Side-chain swaps in a minibinder against ribosomal protein eL22

The surface covered here on eL22, a protein of the large ribosomal subunit, runs from a charged helix and its adjoining loop across hydrophobic and aromatic side chains to a strand near the C-terminus. The binder is a helical protein of 92 residues. All structures and binding outcomes are computed predictions, with no affinity measurements behind them.

Target sequence: MALFKKKGHGPQKKVNLKFSIDCGKVVEDKVLIMRDFEKYLRERIKVEGKKGNLGTAVNLSSSASAINLHSEIPFSKRYLKYFTKKYLKKVKIAEYLRVVATEKSKYELKYLKIHNDEEEEEA

Starting binder: GKKKKKKLWKKVEKKLFKAFEKILSEHLEGYDVKRKIKILVKINRKILRRMLKKVSDEKIEEAFKLALELAKIITKNYVEELEEIEEEEEEQ

Backbone model:
């Protein structure tokens, strides 16, 4: 029972991180299914090395227009972007969408512009 | 340029309408298919106009293929949404 040193452990670190992914336009356009996207994130995001179990410290939810994630433990915004990009590839819409950071804690799915300003070649 | 893009749009709309009609008719027999098709056409036309708006003439055909692939994805997602609505109504 007393295999570890028990001294000095206060409550677990409290952080209050909120991240969101605005999907409103692409859901309205039927490009992305919000329920499927939320399920993917819930199944793929690892907390303490375990997939499929967010525990009580990470809360993932969705509205009609956004994915919302609230974390009481350290959680990386870029980790969320990583899995969002993987999801877009899985459902074969990555060629149409980009994941844009609009604020410190917010992403938005925006349509890619096909050959808009990138066709600058020498004469 | 402009004439080519207008022809392209007309061709895309005809192809989308026929593809949607076939898919919806196969999955939603006895449903108001024409109204559902019009909704899909409006959505796809809006997206395609945005995606094709600044596409060069050399890449129009490539963009067309991408647009048709996206239209298939949108149609599949819309059919799934309609099936979910029917399931919810039957449970009541």
């Amino acid at each position: 029972m007393a295999l570890f040193k028990k001294k000095g452990h206060g409550p677990q670190k409290k952080v209050n991180l909120k991240f969101s992914i605005d999907c409103g336009k692409v859901v309205e356009d039927k490009v992305l299914i919000m329920r499927d996207f939320e399920k993917y994130l819930r199944e793929r995001i690892k907390v303490e090395g375990k997939k499929g179990n967010l525990g009580t410290a990470v809360n993932l939810s969705s509205s009609a227009s956004a994915i919302n994630l609230h974390s009481e433990i350290p959680f990386s915004k870029r980790y969320l972007k990583y899995f969002t990009k993987k999801y877009l590839k899985k459902v074969k819409i990555a060629e149409y969408l980009r994941v844009v950071a609009t604020e410190k804690s917010k992403y938005e799915l925006k349509y890619l512009k096909i050959h808009n300003d990138e066709e600058e070649e020498e004469a | 340029g402009k004439k080519k893009k207008k022809k392209l749009w007309k061709k895309v709309e005809k192809k989308l309408f026929k593809a949607f009609e076939k898919i919806l008719s196969e999955h939603l027999e006895g449903y108001d298919v024409k109204r559902k098709i019009k909704i899909l056409v409006k959505i796809n036309r809006k997206i395609l106009r945005r995606m094709l708006k600044k596409v060069s003439d050399e890449k129009i055909e490539e963009a067309f293929k991408l647009a048709l692939e996206l239209a298939k994805i949108i149609t599949k997602n819309y059919v799934e949404e309609l099936e979910e609505i029917e399931e919810e109504e039957e449970e009541q």

Each variant makes its swaps in the current lead, the best binder so far, and is judged against it.

1. Following methionine 51 to glutamine and lysine 59 to asparagine, the complex shows impaired predicted binding. In the starting binder, Met51 on helix 2 rests against target Tyr96 and Ile114, and loop residue Lys59 against target His115. The variant has no reliable pose, so blaming a polar amide on that greasy patch is only an inference.

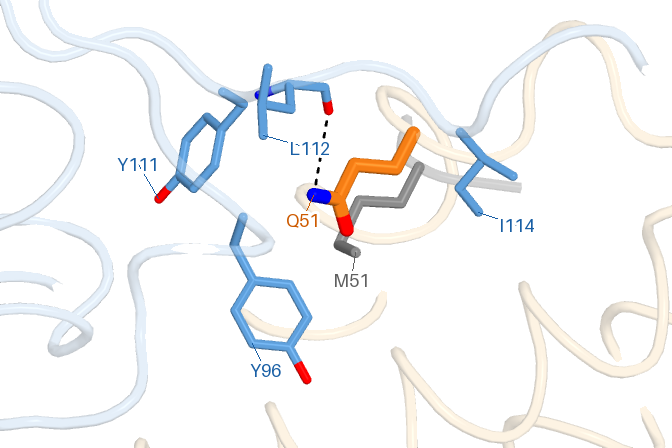
Methionine 51 to glutamine near target Tyr96, Tyr111 and Ile114, with the old side chain gray, the new one orange and target residues blue. Dashes in these pictures mark polar contacts in a single prediction; the text follows the consensus of the predictions, so the two can differ.

2. Lysine 46 to arginine with glutamate 69 to arginine produces roughly equivalent predicted binding. Both positions previously contribute little contact. Now Arg46 on helix 2 forms a salt bridge with target Asp29, and Arg69 on helix 3 with target Glu95. These bring no net gain, so the starting binder stays the lead.

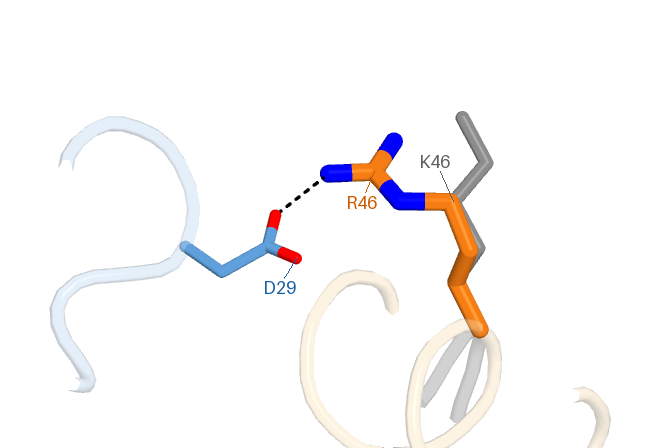
Lysine 46 to arginine beside target Asp29.

3. For asparagine 77 to alanine with glutamate 81 to aspartate, modelled binding is weaker. In the lead's helix 3, Asn77 hydrogen-bonds to the backbone of target Lys30 and Val31, and Glu81 pairs with Lys30's charge. Alanine lacks the amide and aspartate has less reach, so either could explain it, though no dependable pose emerges.

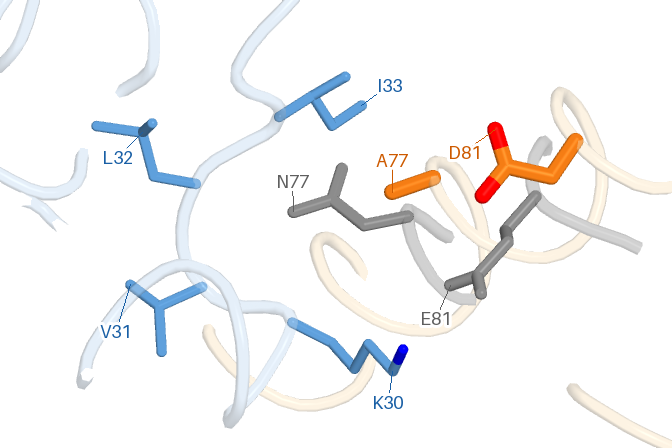
Asparagine 77 to alanine and glutamate 81 to aspartate, overlaid on the earlier pose by target Lys30, Val31 and Ile33.

4. Combining lysine 46 to arginine with lysine 59 to asparagine is predicted to stabilize the complex greatly. Arg46 again bridges to target Asp29, and position 59 moves from target His115 to Asn116. Binder Arg50 also engages Asp29, Lys25 and Tyr111, while binder Leu66 loses a backbone hydrogen bond to Tyr96. Surrounding Asp29 with arginines plausibly helps, but each swap has appeared before without a gain, so neither earns sole credit. This becomes the current lead.

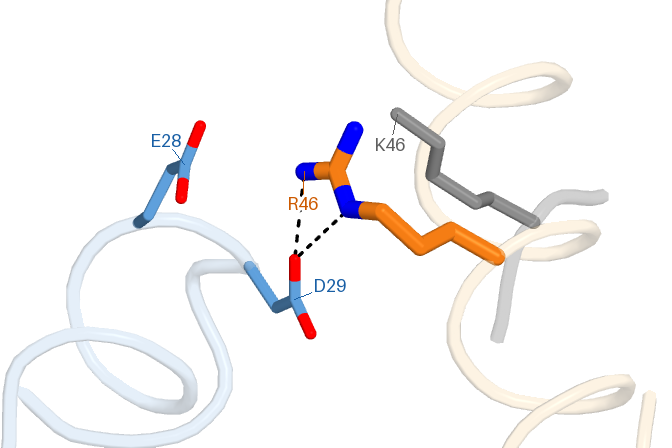
Lysine 46 to arginine beside target Glu28 and Asp29.

5. After isoleucine 43 to phenylalanine and isoleucine 74 to valine, predicted binding is severely impaired. From helices 2 and 3, these isoleucines flank the target's Asp29 to Val31 stretch. A ring may crowd it, or valine may leave a gap; the model cannot place the variant with confidence.

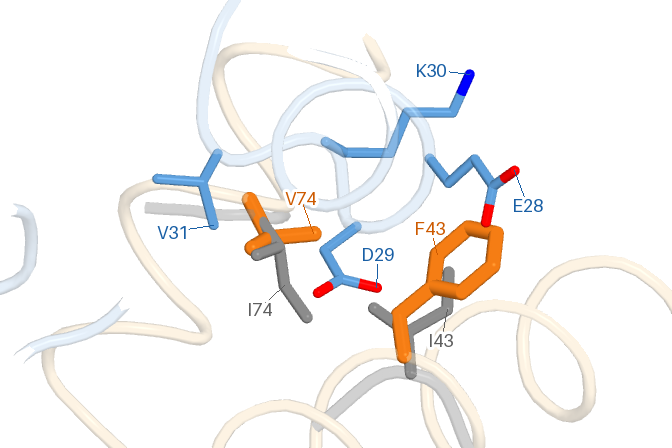
Isoleucine 43 to phenylalanine and isoleucine 74 to valine around target Asp29, Lys30 and Val31.

6. Methionine 51 to isoleucine plus glutamate 84 to lysine gives looser computed binding. The lead's Met51 touches target Tyr96, Tyr111 and Ile114, with a backbone-to-backbone hydrogen bond to Ile114. Ile51 keeps only Tyr96. On helix 3, Lys84 replaces a salt bridge to target Arg35 with a like-charge encounter. The pose shifts, and binder Arg50 loses Asp29. Both swaps could contribute.

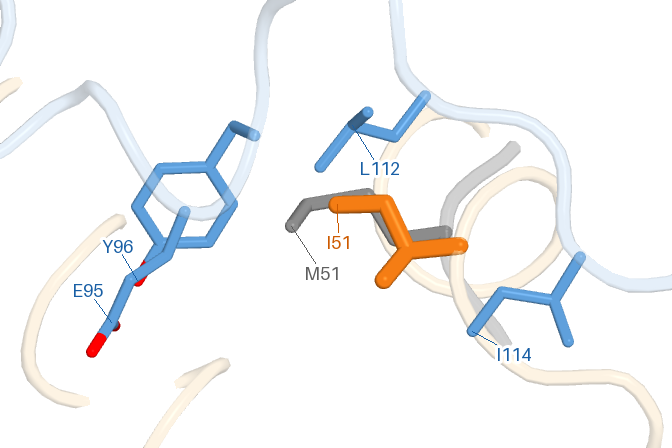
Methionine 51 to isoleucine near target Tyr96 and Ile114, with the old binder overlaid on the new pose.

7. The variant with methionine 51 to valine and glutamate 58 to leucine is expected to bind far more weakly. Loop residue Glu58 has no regular target contact, which points suspicion at the short, branched valine. Without a trustworthy pose, that remains a guess.

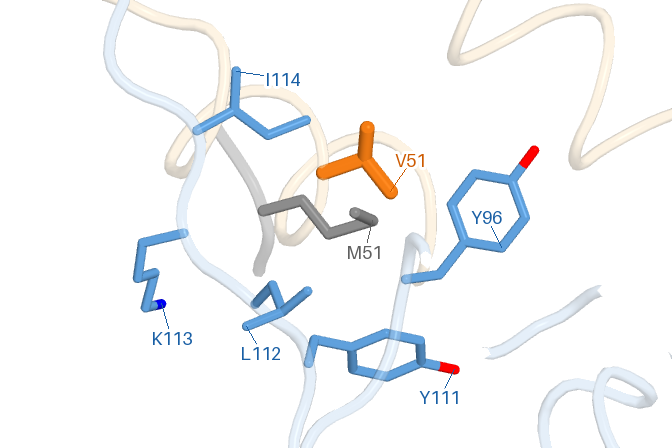
Methionine 51 to valine, overlaid on the earlier pose near target Tyr96, Tyr111 and Ile114.

8. Leucine 52 to tyrosine with isoleucine 73 to leucine destabilizes the modelled complex. In the loop, Tyr52 still lies against target Ile114. On helix 3, Leu73 keeps target Ile93 but trades Tyr96 for Val31. Shape may matter as much as hydrophobicity here, though the tyrosine could also be responsible.

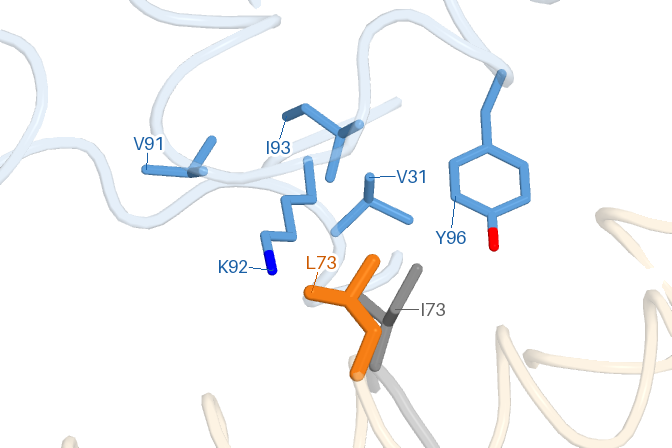
Isoleucine 73 to leucine among target Val31, Ile93 and Tyr96.

9. Following methionine 51 to asparagine and glutamate 58 to aspartate, predicted binding falls sharply. The pose is unresolved. The acid swap is conservative and away from any steady contact, so the likelier cause is a short, polar side chain replacing methionine against the target's tyrosines.

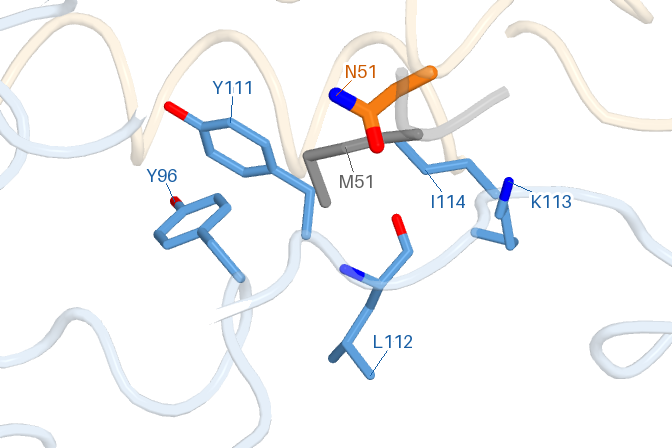
Methionine 51 to asparagine near target Tyr96, Tyr111 and Ile114.

10. Methionine 51 to lysine together with leucine 68 to isoleucine produces much looser predicted binding. Leu68 on helix 3 has no lasting target contact. Lysine has methionine's reach but would bring a charge into a hydrophobic patch, a plausible cost that the uncertain pose cannot confirm.

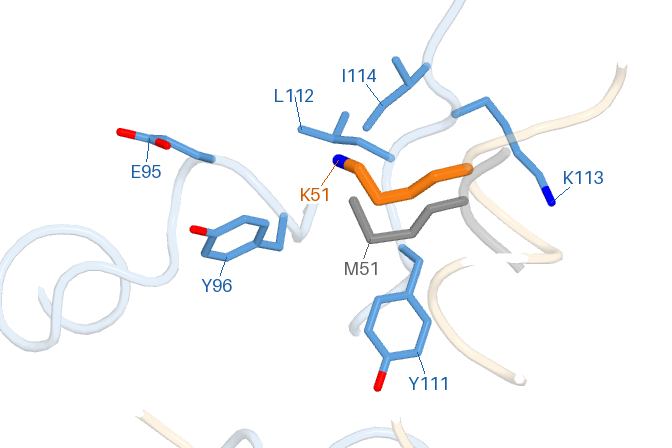
Methionine 51 to lysine, overlaid on the earlier pose near target Tyr96, Tyr111 and Ile114.

11. With methionine 51 to leucine and isoleucine 60 to leucine, computed binding is weaker. Leu51 retains both target tyrosines and the backbone hydrogen bond but stops packing against Ile114. Binder Leu52 also loses Ile114, and binder Ile73 loses Tyr96. Position 60 on helix 3 stays off the target. Leucine seems an incomplete substitute for the longer, flexible methionine.

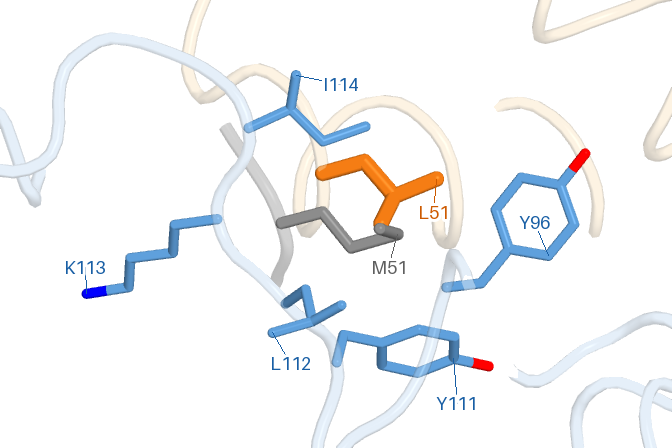
Methionine 51 to leucine near target Tyr96, Tyr111 and Ile114.

12. Leucine 28 to phenylalanine with valine 33 to isoleucine is predicted to stabilize the complex. Neither the loop position nor the helix 2 position steadily touches the target, before or after. Binder Asn77 gains packing against target Lys30, but that hardly explains the result; better packing within the binder is possible. Both swaps carry forward.

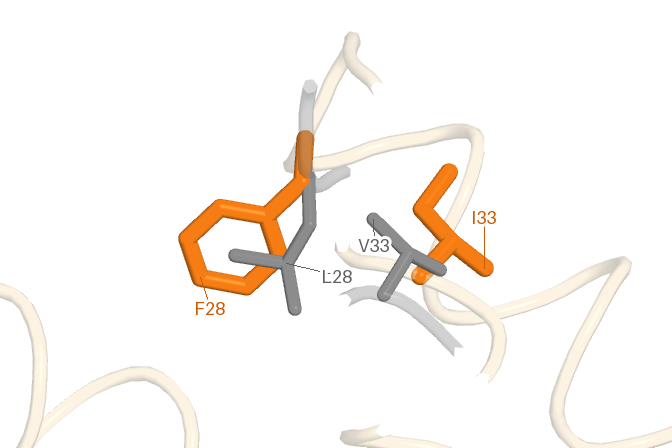
Leucine 28 to phenylalanine and valine 33 to isoleucine, with no target residue near enough to draw.

13. After leucine 16 to alanine and lysine 65 to glutamate, the complex shows improved predicted binding. These positions, on helices 1 and 3, also lie outside the interface. Binder Tyr78 takes over from Asn77 in packing against target Lys30. Binder Glu69 loses an unfavorable approach to target Glu95, along with a hydrogen bond to Tyr96. Reduced repulsion may help indirectly. This is now the current lead.

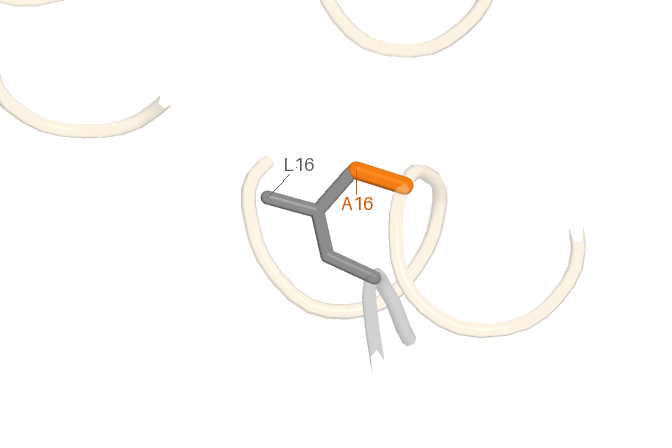
Leucine 16 to alanine, with no target residue near enough to draw.

14. Methionine 51 to glutamine paired with glutamate 80 to lysine yields looser modelled binding. Lys80 on helix 3 keeps target Ile33 and adds a salt bridge to target Asp36. Gln51 still touches Ile114 but loses both tyrosines and its backbone hydrogen bond, and nearby contacts rearrange. Those losses apparently outweigh the new charge pair.

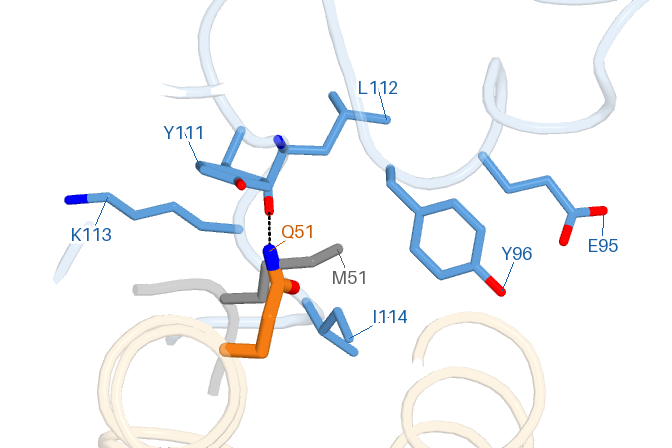
Methionine 51 to glutamine near target Tyr96, Tyr111 and Ile114.

15. For isoleucine 74 to alanine with glutamate 89 to leucine, predicted binding is far weaker. Ala74 still touches target Lys30, and position 89, at the end of helix 3, stays clear of the target. Binder Arg46 gains target Glu28, but Ile47 loses target Tyr111, Leu52 loses target Ile114, and Met51's backbone hydrogen bond disappears. A smaller residue at 74 may let the binder tilt.

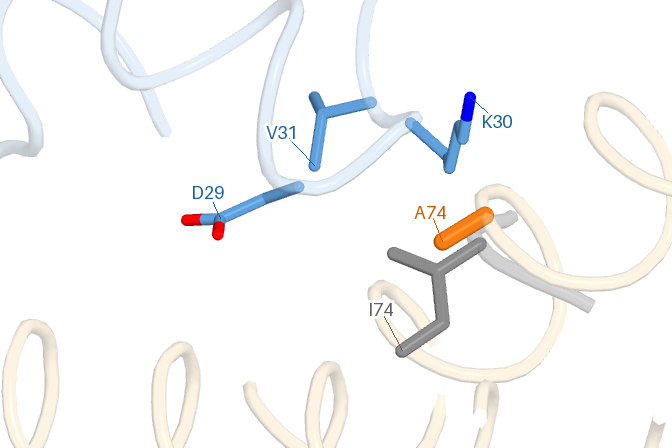
Isoleucine 74 to alanine beside target Asp29, Lys30 and Val31.

16. Arginine 35 to proline with leucine 66 to threonine strongly destabilizes the computed complex. Binder position 35 is off the interface, and Thr66 keeps leucine's partners, target Tyr96 and Ile114, so the contacts give no explanation. Proline may disturb helix 2, or threonine may offer too little hydrophobic surface.

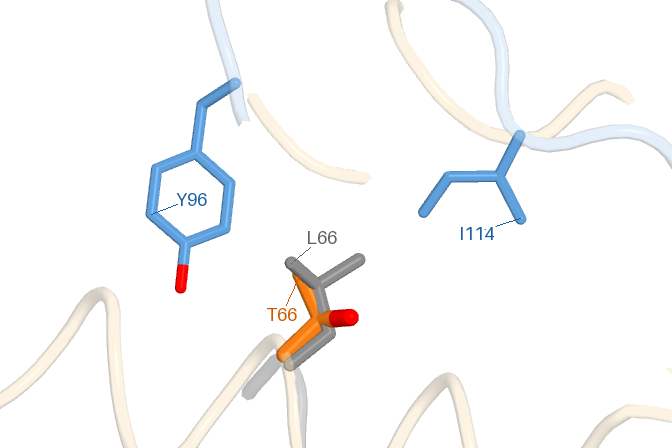
Leucine 66 to threonine beside target Tyr96 and Ile114.

17. Following lysine 54 to glycine and isoleucine 74 to alanine, predicted binding is impaired. Loop position 54 makes no steady contact either way, while Ala74 touches target Lys30 and Val31. The gains and losses elsewhere repeat those of variant 15, which implicates the shared alanine, although the drop is less severe.

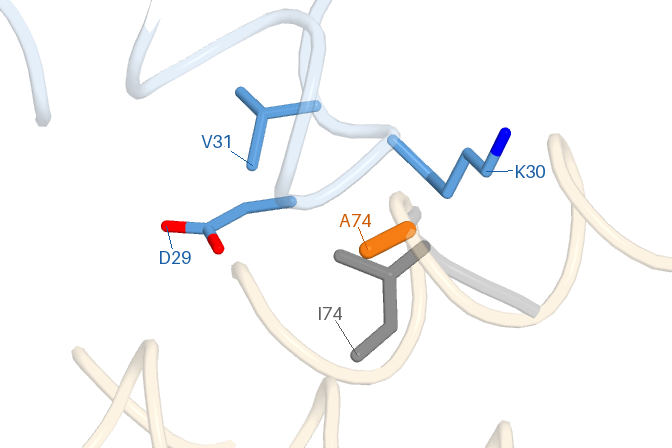
Isoleucine 74 to alanine near target Asp29, Lys30 and Val31.

The best design overall is variant 13, predicted to bind far better than the start. It carries Ala16, Phe28, Ile33, Arg46, Asn59 and Glu65.

Final binder: GKKKKKKLWKKVEKKAFKAFEKILSEHFEGYDIKRKIKILVKINRRILRRMLKKVSDENIEEAFELALELAKIITKNYVEELEEIEEEEEEQ

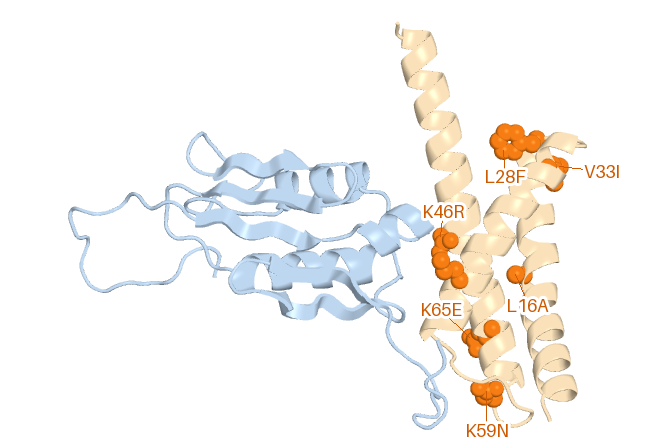
The final complex, with the target pale blue, the binder pale orange and side chains that differ from the start as orange spheres.

The predictions favor a hydrophobic center with matched polar groups around it. Against target Tyr96, Tyr111 and Ile114, they prefer long, flexible Met51, supported by binder Ile47, Leu52, Leu66, Leu70 and Ile73. Every variant replacing Met51 scores lower, though each carries a second swap. Target Asp29 is best met by binder Arg46 and Arg50, in a lead that also has Asn59. The target's Lys30 loop suits isoleucines at binder positions 43 and 74, an amide at 77 for its backbone, and Glu81 for its charge, while Glu84 and Glu88 complement target Arg35.

The models argue against shrinking Ile74, putting branched, polar or charged residues at 51, and facing target Arg35 with a positive charge. An added salt bridge does not guarantee a predicted gain, whereas swaps away from the interface can bring one.